The starting design is a minibinder of 79 residues in three helices: SKSRVNREVIALIFRLVGALRFLEVFGPSQKGEIKKLFREIRADLDRMKDLSPELKRIAEDLQERLRKALDRLDEQKDR

Its target is a cyclic nucleotide-binding domain-containing protein from Chloroflexota: MINIEKTIGFLQKVPLFQGLKKRQLELLAKRFVEREYASGQEIVTQGQGGEGFFIIISGKAEALRQRSDGTHVVVNTFGPTDFFGELALLDDGLRTATVAAAEQTRCLVLTRWDFLGELQQDVDMSIAILQELAKRFRFALDTL

Predicted structure:
């Protein structure tokens, strides 16, 4: 089990969590669970609902998109301290790419349900998340 | 109450994430659906303005930017 202080360190680098205070990050850090994936195992699957947010502790994962000829292309690579699935915490929509372990990989995982549970108990956390999303939405609107 | 305010904040969070995902996937190619989505968000923002001064500031800024974005989409009406 990775310690809570190291987990907080990872969380401080996540853009969605930039407005959160240390106490709020501590609460989220306690909700992460450790999971392991074998080489070739799909961590998230294109076309399926979001299950959560992943931080890689060790190993390597690759985001894959299927080409029209049936082959796959690696469109992103994730190593230790990298993360993926940030917006899946707040979106129950389908995944747009598969992420598979390229070798034995260990992750910290925060489920959407646990994250929403924390938001429901803490309006200040909810407002901080809203402020970060508002920044992103403003940027998207300005570049249309 | 804080519980009611929080439910409204969380609901807007979900709507904004959905909008960001929609724009990422479809961009300007779905103007009708984009306009519908923006109008729904404007309605949510109108309700949020009365919840606190902080939320009012967020809502007014987003409403101004949404108005400008809708104007730009209307200027592209023949595409």
């Amino acid at each position: 089990m990775i310690n809570i202080e190291k987990t907080i360190g990872f969380l401080q680098k996540v853009p969605l969590f930039q407005g959160l205070k240390k106490r709020q990050l501590e609460l989220l850090a306690k909700r992460f669970v450790e999971r392991e994936y074998a080489s070739g195992q799909e961590i998230v699957t294109q076309g399926q609902g979001g299950e959560g947010f992943f931080i890689i502790i060790s190993g390597k994962a690759e985001a894959l998109r299927q080409r029209s000829d049936g082959t796959h292309v690696v469109v992103n690579t994730f190593g230790p301290t990298d993360f993926f699935g940030e917006l899946a915490l707040l979106d129950d929509g389908l995944r747009t790419a598969t992420v598979a372990a390229a070798e034995q990989t260990r992750c910290l995982v925060l489920t959407r349900w646990d994250f929403l549970g924390e938001l429901q108990q803490d309006v200040d956390m909810s407002i901080a998340i809203l402020q970060e999303l508002a920044k992103r939405f403003r940027f998207a609107l300005d570049t249309l | 109450s804080k519980s009611r305010v929080n439910r409204e904040v969380i609901a807007l969070i979900f709507r904004l994430v959905g909008a960001l995902r929609f724009l990422e996937v479809f961009g300007p190619s779905q103007k009708g659906e984009i306009k519908k989505l923006f109008r729904e968000i404007r309605a949510d923002l109108d309700r949020m303005k009365d919840l606190s001064p902080e939320l009012k500031r967020i809502a007014e800024d987003l409403q101004e930017r949404l108005r400008k974005a809708l104007d730009r989409l209307d200027e592209q009406k023949d595409r």

All structures and binding effects here are computed predictions, and experiments might show something different.

The binder's first helix lays Val9, Leu12, Ile13, Leu16, Val17 and Leu20 along a largely hydrophobic target surface that includes Leu90, Leu130, Leu133 and Phe137. Polar contacts flank this strip: binder Asn6 makes hydrogen bonds at one end, and binder Arg21 pairs with target Asp91 at the other. The second helix adds hydrophobic contacts through Phe38, Ile41 and Met48, while the third runs along the target from Ile127 to Leu144.

Each design below makes one replacement in the parent sequence, meaning the best binder found up to that point.

## Design 1: I13Y

Binder Ile13, in the first helix, nestles among target Leu90, Ser126, Ile129, Leu130 and Leu133. The I13Y variant's affinity is estimated to be far lower than that of the parent sequence, so isoleucine stays.

Tyrosine reaches the target's own Leu16 and Phe115 but gives up Leu90, Ser126 and Leu130. Binder Val9, Ile41 and Met48 also lose contacts, suggesting that the ring is too bulky to let its neighbours settle.

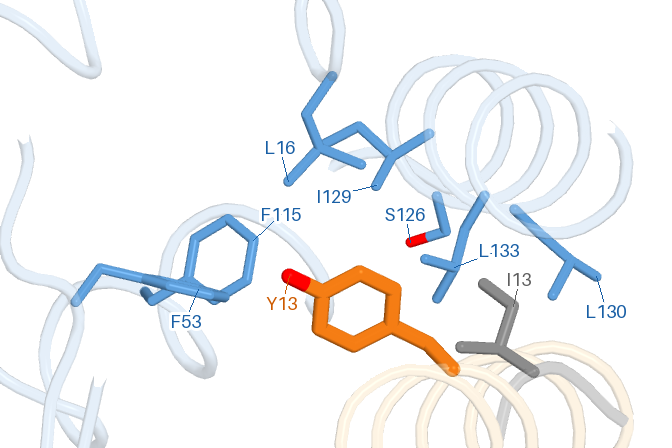
I13Y, with the old side chain gray, the new one orange and target residues blue, including Phe115, Ile129 and Leu133. Each close-up shows one of several predicted models, with close polar atoms joined by dashes; the text counts only contacts that most of the models share.

## Design 2: V9W

V9W enlarges a first-helix valine that rests against target Ser126, Ile127 and Leu130. The prediction is a large regression from the parent sequence, and the replacement is dropped.

Of those partners, tryptophan keeps only Leu130, and binder Asn6 loses its hydrogen bonds to target Ser126 and the Leu119 backbone. The large indole probably displaces this end of the helix.

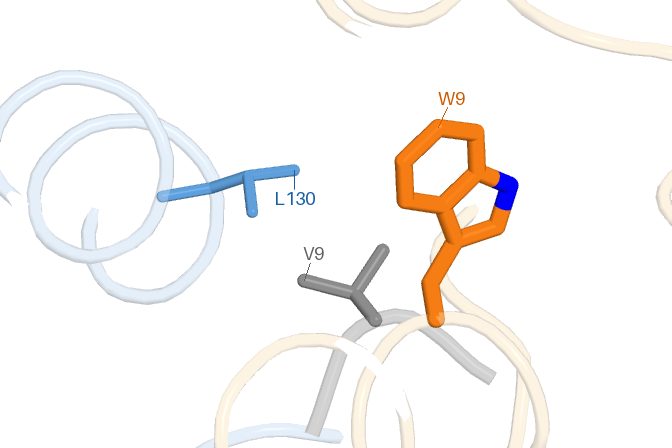
V9W beside target Leu130, with the old binder laid onto the new pose.

## Design 3: I10T

Binder Ile10 touches target Leu119 and Gln120, and I10T gives it a smaller, more polar side chain. The modelled outcome for engagement of the target is essentially no change, so the parent sequence stands.

Threonine only grazes target Ser126, while binder Val17 picks up target Leu87. The isoleucine's contacts appear to be dispensable.

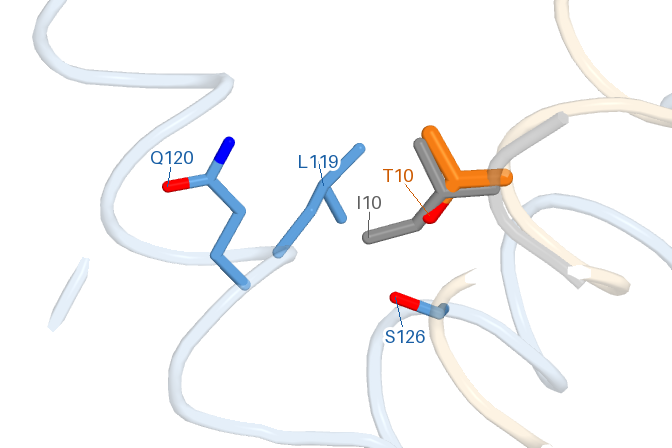
I10T with target Leu119, Gln120 and Ser126.

## Design 4: N6W

Binder Asn6 touches target Val123 and hydrogen-bonds to Ser126 and the backbone of Leu119 and Gln120. With N6W, predicted binding comes out about equal to that of the parent sequence, which is retained.

Tryptophan keeps a bond to the target's Leu119 backbone and lies against Leu119 and Gln120. Its broad surface may make up for the missing hydrogen bonds.

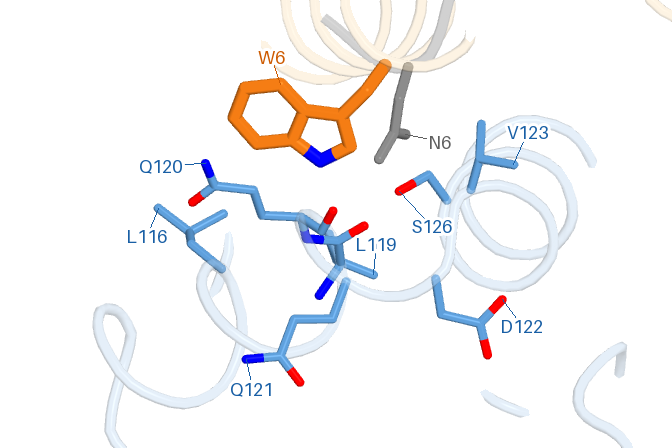
N6W among target Leu119, Gln120, Val123 and Ser126.

## Design 5: L16D

L16D puts a negative charge in the first helix, where leucine meets target Leu133 and Phe137. The variant's affinity is estimated to be far below that of the parent sequence, and it is discarded.

No reliable bound arrangement emerges, so there are no new contacts to read. A likely cause is the cost of stripping water from a carboxylate to bury it against hydrophobic side chains.

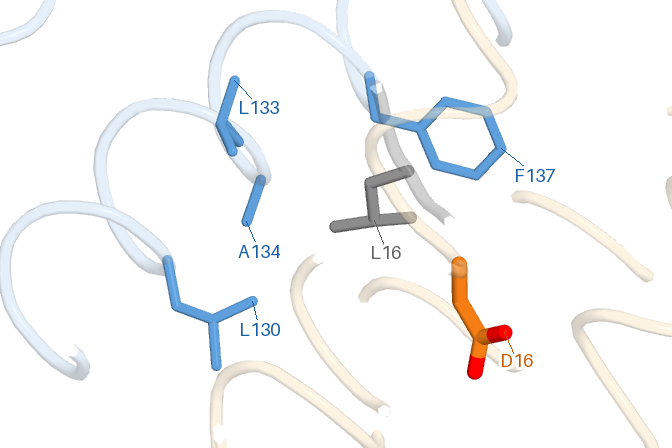
L16D laid onto the earlier design's pose, near target Leu130, Leu133, Ala134 and Phe137.

## Design 6: V17Y

V17Y brings an aromatic ring to the adjacent binder position, where valine contacts target Leu90, Asp91 and Leu133. The prediction shows no real change from the parent sequence, and valine stays.

Tyrosine leans on target Leu87 and Leu90 and leaves the other partners behind. This looks like an even trade, at a site with more room for a ring than position 13 has.

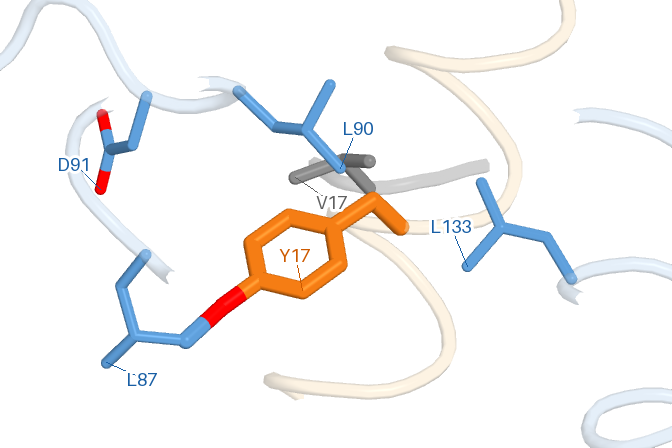
V17Y with target Leu87, Leu90, Asp91 and Leu133.

## Design 7: L62I

In the binder's third helix, Leu62 sits against target Ala134, and L62I moves its branch closer to the backbone. The computed effect on engagement is negligible, and the replacement is not kept.

Isoleucine holds target Ala134 and also reaches Phe137. An added contact need not improve a design, and here either isomer seems to fill the space adequately.

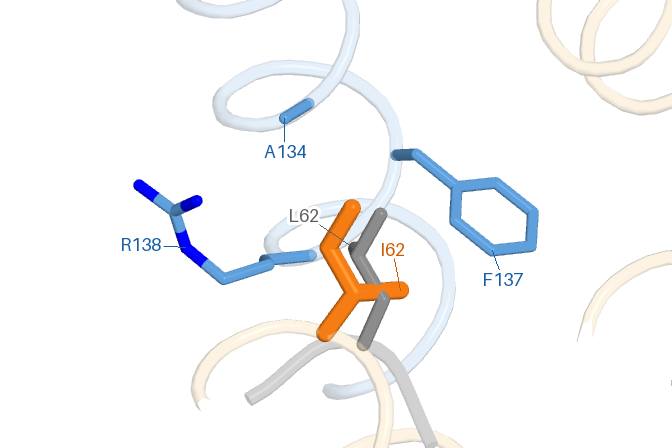
L62I beside target Ala134, Phe137 and Arg138.

## Design 8: L16I

The same isomer exchange is made at binder Leu16, which faces target Leu133 and Phe137. With L16I, predicted binding comes out stronger than for the parent sequence. The replacement is carried forward into the new parent sequence.

Isoleucine touches the same target residues, and binder Val17 loses its contact with target Asp91, so the contacts do not explain the gain. Unlike aspartate, isoleucine keeps the site hydrophobic, and its shape may fit better than leucine's.

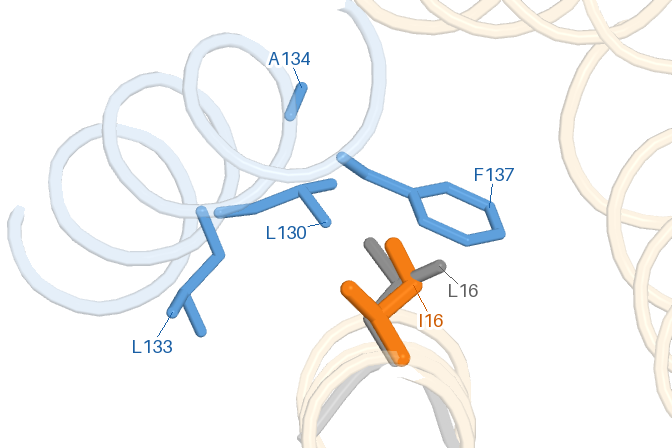
L16I with target Leu130, Leu133, Ala134 and Phe137.

## Design 9: K2R

K2R preserves the positive charge near the binder's amino terminus, where lysine has no lasting contact with the target. Affinity is estimated to be close to that of the parent sequence, so lysine remains.

Arginine just brushes target Val123 and Asp124. It forms no salt bridge with the aspartate and is probably too peripheral to matter.

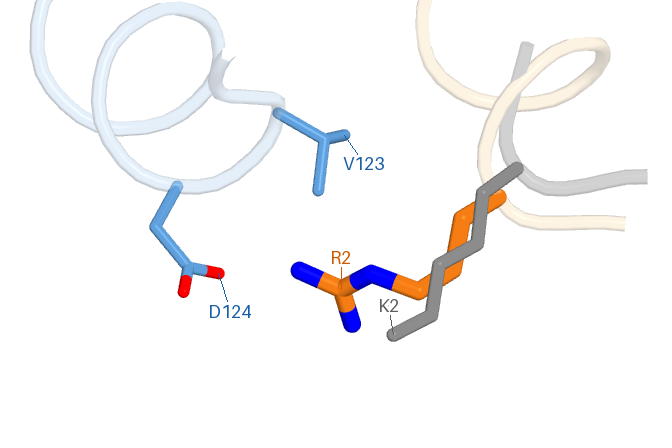
K2R near target Val123 and Asp124.

## Design 10: Q76N

Q76N shortens an amide side chain near the end of the binder's third helix, where glutamine has no consistent target partner. In the prediction, this amounts to no change from the parent sequence, and it is set aside.

Asparagine likewise finds no partner. Binder Leu73 loses touch with target Leu144, apparently at little cost.

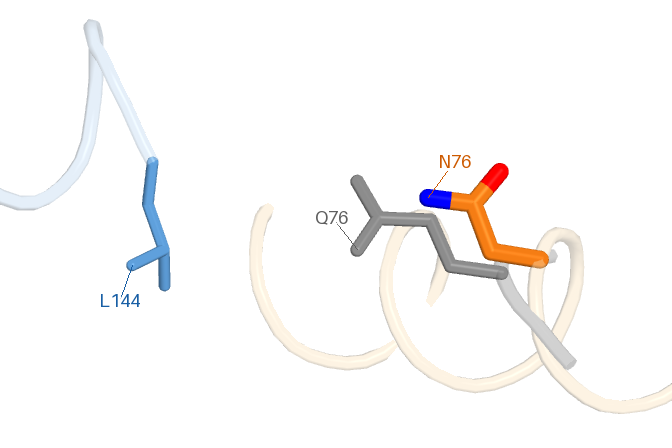
Q76N with target Leu144.

## Design 11: E54F

Binder Glu54, early in the third helix, hydrogen-bonds to target Gln131, and E54F swaps its carboxylate for a nonpolar ring. The modelled outcome for engagement is about the same, leaving the parent sequence as it is.

Phenylalanine lies against target Ile127 and Gln131. That packing plausibly compensates for the hydrogen bond without exceeding it.

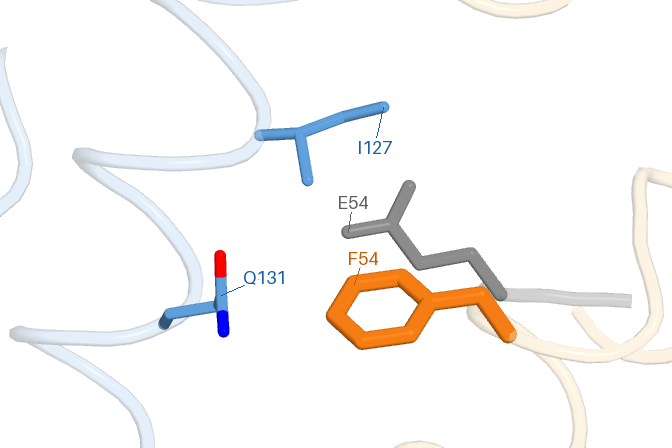
E54F beside target Ile127 and Gln131.

## Design 12: M48R

Binder Met48 reaches from the second helix to target Leu130. With M48R, computed binding comes out about level with the parent sequence, and methionine is kept.

Arginine makes no persistent target contact. Elsewhere, binder Ile16 gains target Ala134, while binder Leu62 shifts from that residue to target Phe137. The methionine's contact does not seem essential.

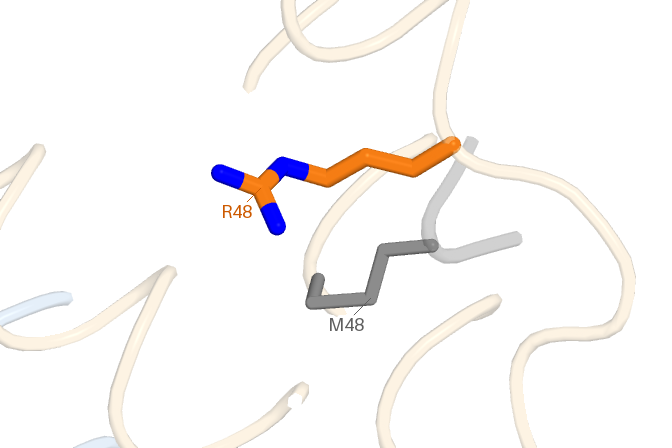
M48R, with the old binder laid onto the new pose and no target residue close enough to draw.

## Design 13: M48D

M48D replaces the same methionine, next to target Leu130, with a short acidic residue. The variant's affinity is estimated to be lower than that of the parent sequence, and it is rejected.

Aspartate does not engage the target, and binder Leu62 loses target Ala134. Both also happen with arginine, so these losses alone cannot explain the result. Aspartate may suit the helix less well, or hold its charge too near the hydrophobic core, whereas arginine's long chain can reach water.

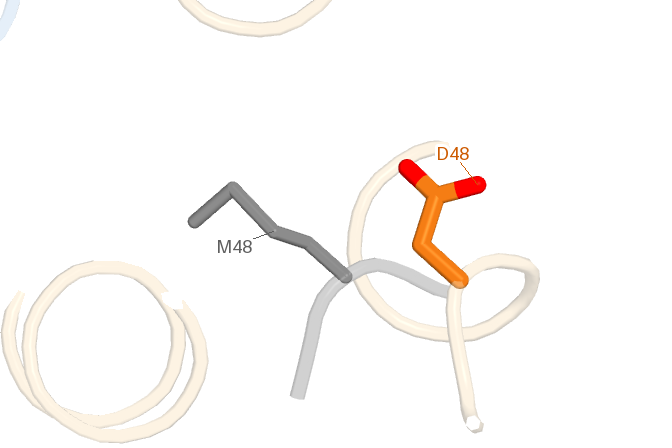
M48D, with the old binder superposed on the new pose and no target residue within drawing range.

## Design 14: L20M

L20M puts an unbranched side chain where binder Leu20 meets target Arg136 and Phe137. The prediction registers no appreciable change from the parent sequence, so leucine stays.

Methionine keeps both partners, which suggests that either medium-sized hydrophobic residue can serve in this part of the first helix.

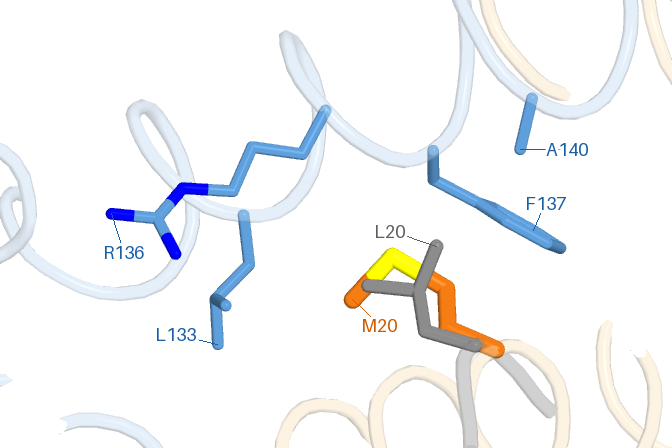
L20M with target Leu133, Arg136, Phe137 and Ala140.

## Design 15: R72H

In the parent sequence, Arg72 of the third helix hydrogen-bonds to the backbone of target Leu144. The predicted outcome of R72H for engagement is neutral, and the replacement is not adopted.

The shorter histidine only skims target Leu144. The lost bond probably contributes little at the rim of the interface, where water can take its place.

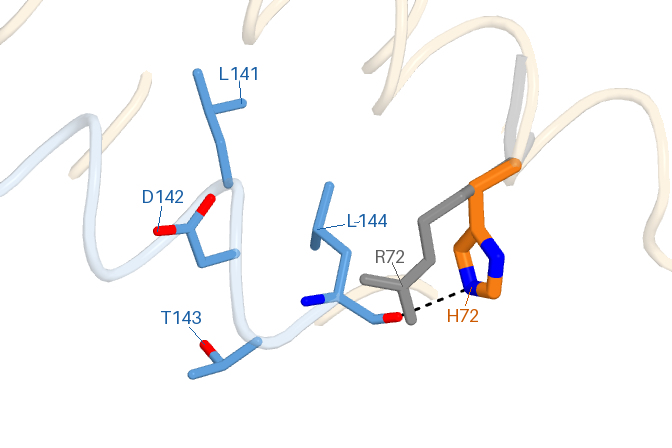
R72H near target Leu141, Asp142, Thr143 and Leu144.

## Design 16: P28T

Binder Pro28, in the loop after the first helix, makes only glancing contact with target Leu144. With P28T, modelled binding comes out much like that of the parent sequence, which stays in place.

Threonine touches the same residue just as lightly. The loop does not appear to depend on proline's rigidity.

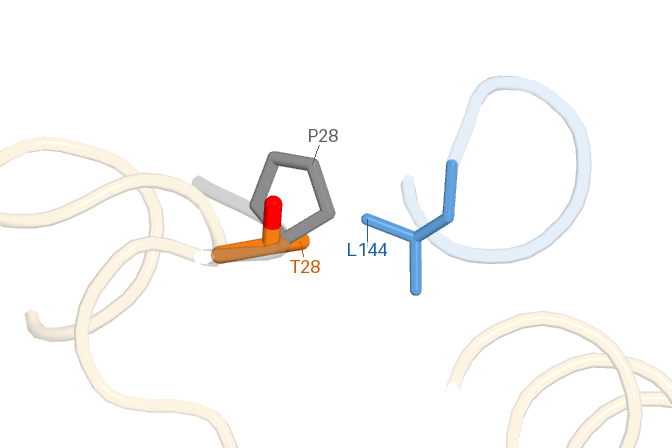
P28T beside target Leu144.

## Design 17: R65M

R65M removes the charge of a third-helix arginine that forms a salt bridge with target Asp142 but also lies against the positively charged target Arg138. Affinity is estimated to be near that of the parent sequence, so arginine remains.

Methionine still rests on target Arg138, while binder Leu66 loses target Leu141. An attraction and a repulsion disappear together and may roughly cancel.

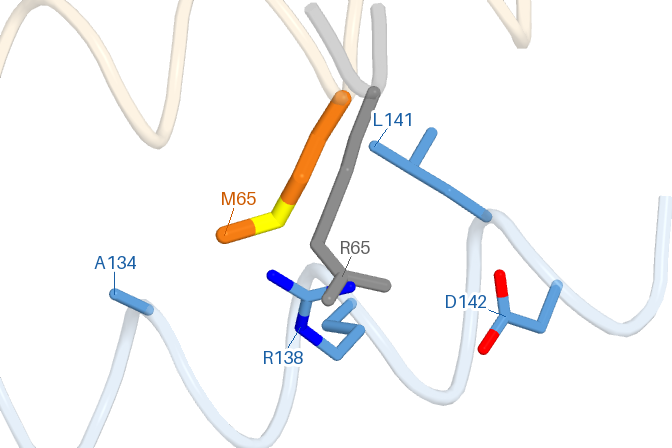
R65M with target Ala134, Arg138, Leu141 and Asp142.

## Design 18: I13L

I13L changes the branching of binder Ile13, which in the parent sequence contacts target Leu90, Ile129, Leu130 and Leu133. The prediction is an improvement on the parent sequence, and the replacement is kept.

Leucine has the same partners, and binder Phe14 gains contact with target Asp91. The pocket seems to suit an aliphatic residue of this size better than a bulky tyrosine, with leucine perhaps helped by its shape or its greater preference for helices.

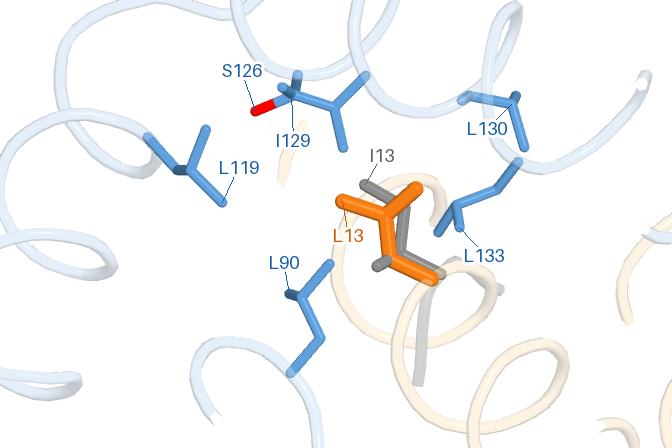
I13L among target Leu90, Ile129, Leu130 and Leu133.

## The resulting binder

The best design overall carries L16I and I13L and is predicted to bind better than the starting design, with a confidently modelled interface: SKSRVNREVIALLFRIVGALRFLEVFGPSQKGEIKKLFREIRADLDRMKDLSPELKRIAEDLQERLRKALDRLDEQKDR

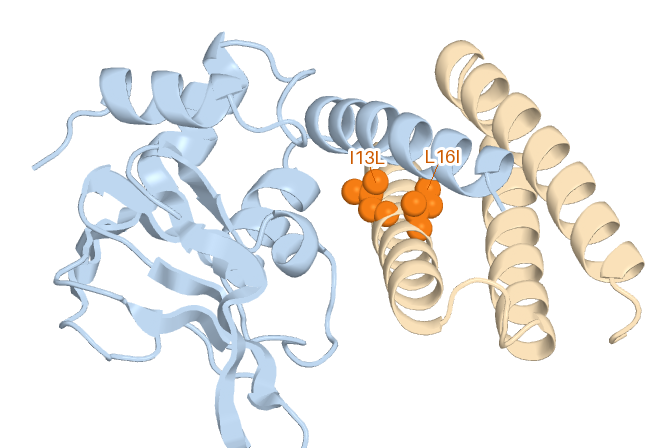
The final complex, with the target pale blue, the binder pale orange and binder Leu13 and Ile16 as orange spheres.

## What this target wants

The predictions favor a closely fitted hydrophobic face on the first helix, covering target Leu90, Leu130, Leu133 and Phe137. Binder positions 9, 13 and 16 are the most sensitive of those tested, preferring valine, leucine and isoleucine respectively among the residues tried. Both gains come from changing a side chain's shape while keeping its size and chemistry.

Around this core there is more freedom. Binder position 17 accepts valine or tyrosine, 20 leucine or methionine, and 62 leucine or isoleucine. The polar contacts at binder positions 6, 54, 65 and 72 can each be exchanged with little predicted effect. Binder Arg21 keeps its salt bridge to target Asp91, and binder Phe38, Ile41 and Leu66 help surround target Phe137, but their importance is untested.

The predictions argue against large aromatic rings at binder positions 9 and 13, and against aspartate at 16 or, less severely, at 48.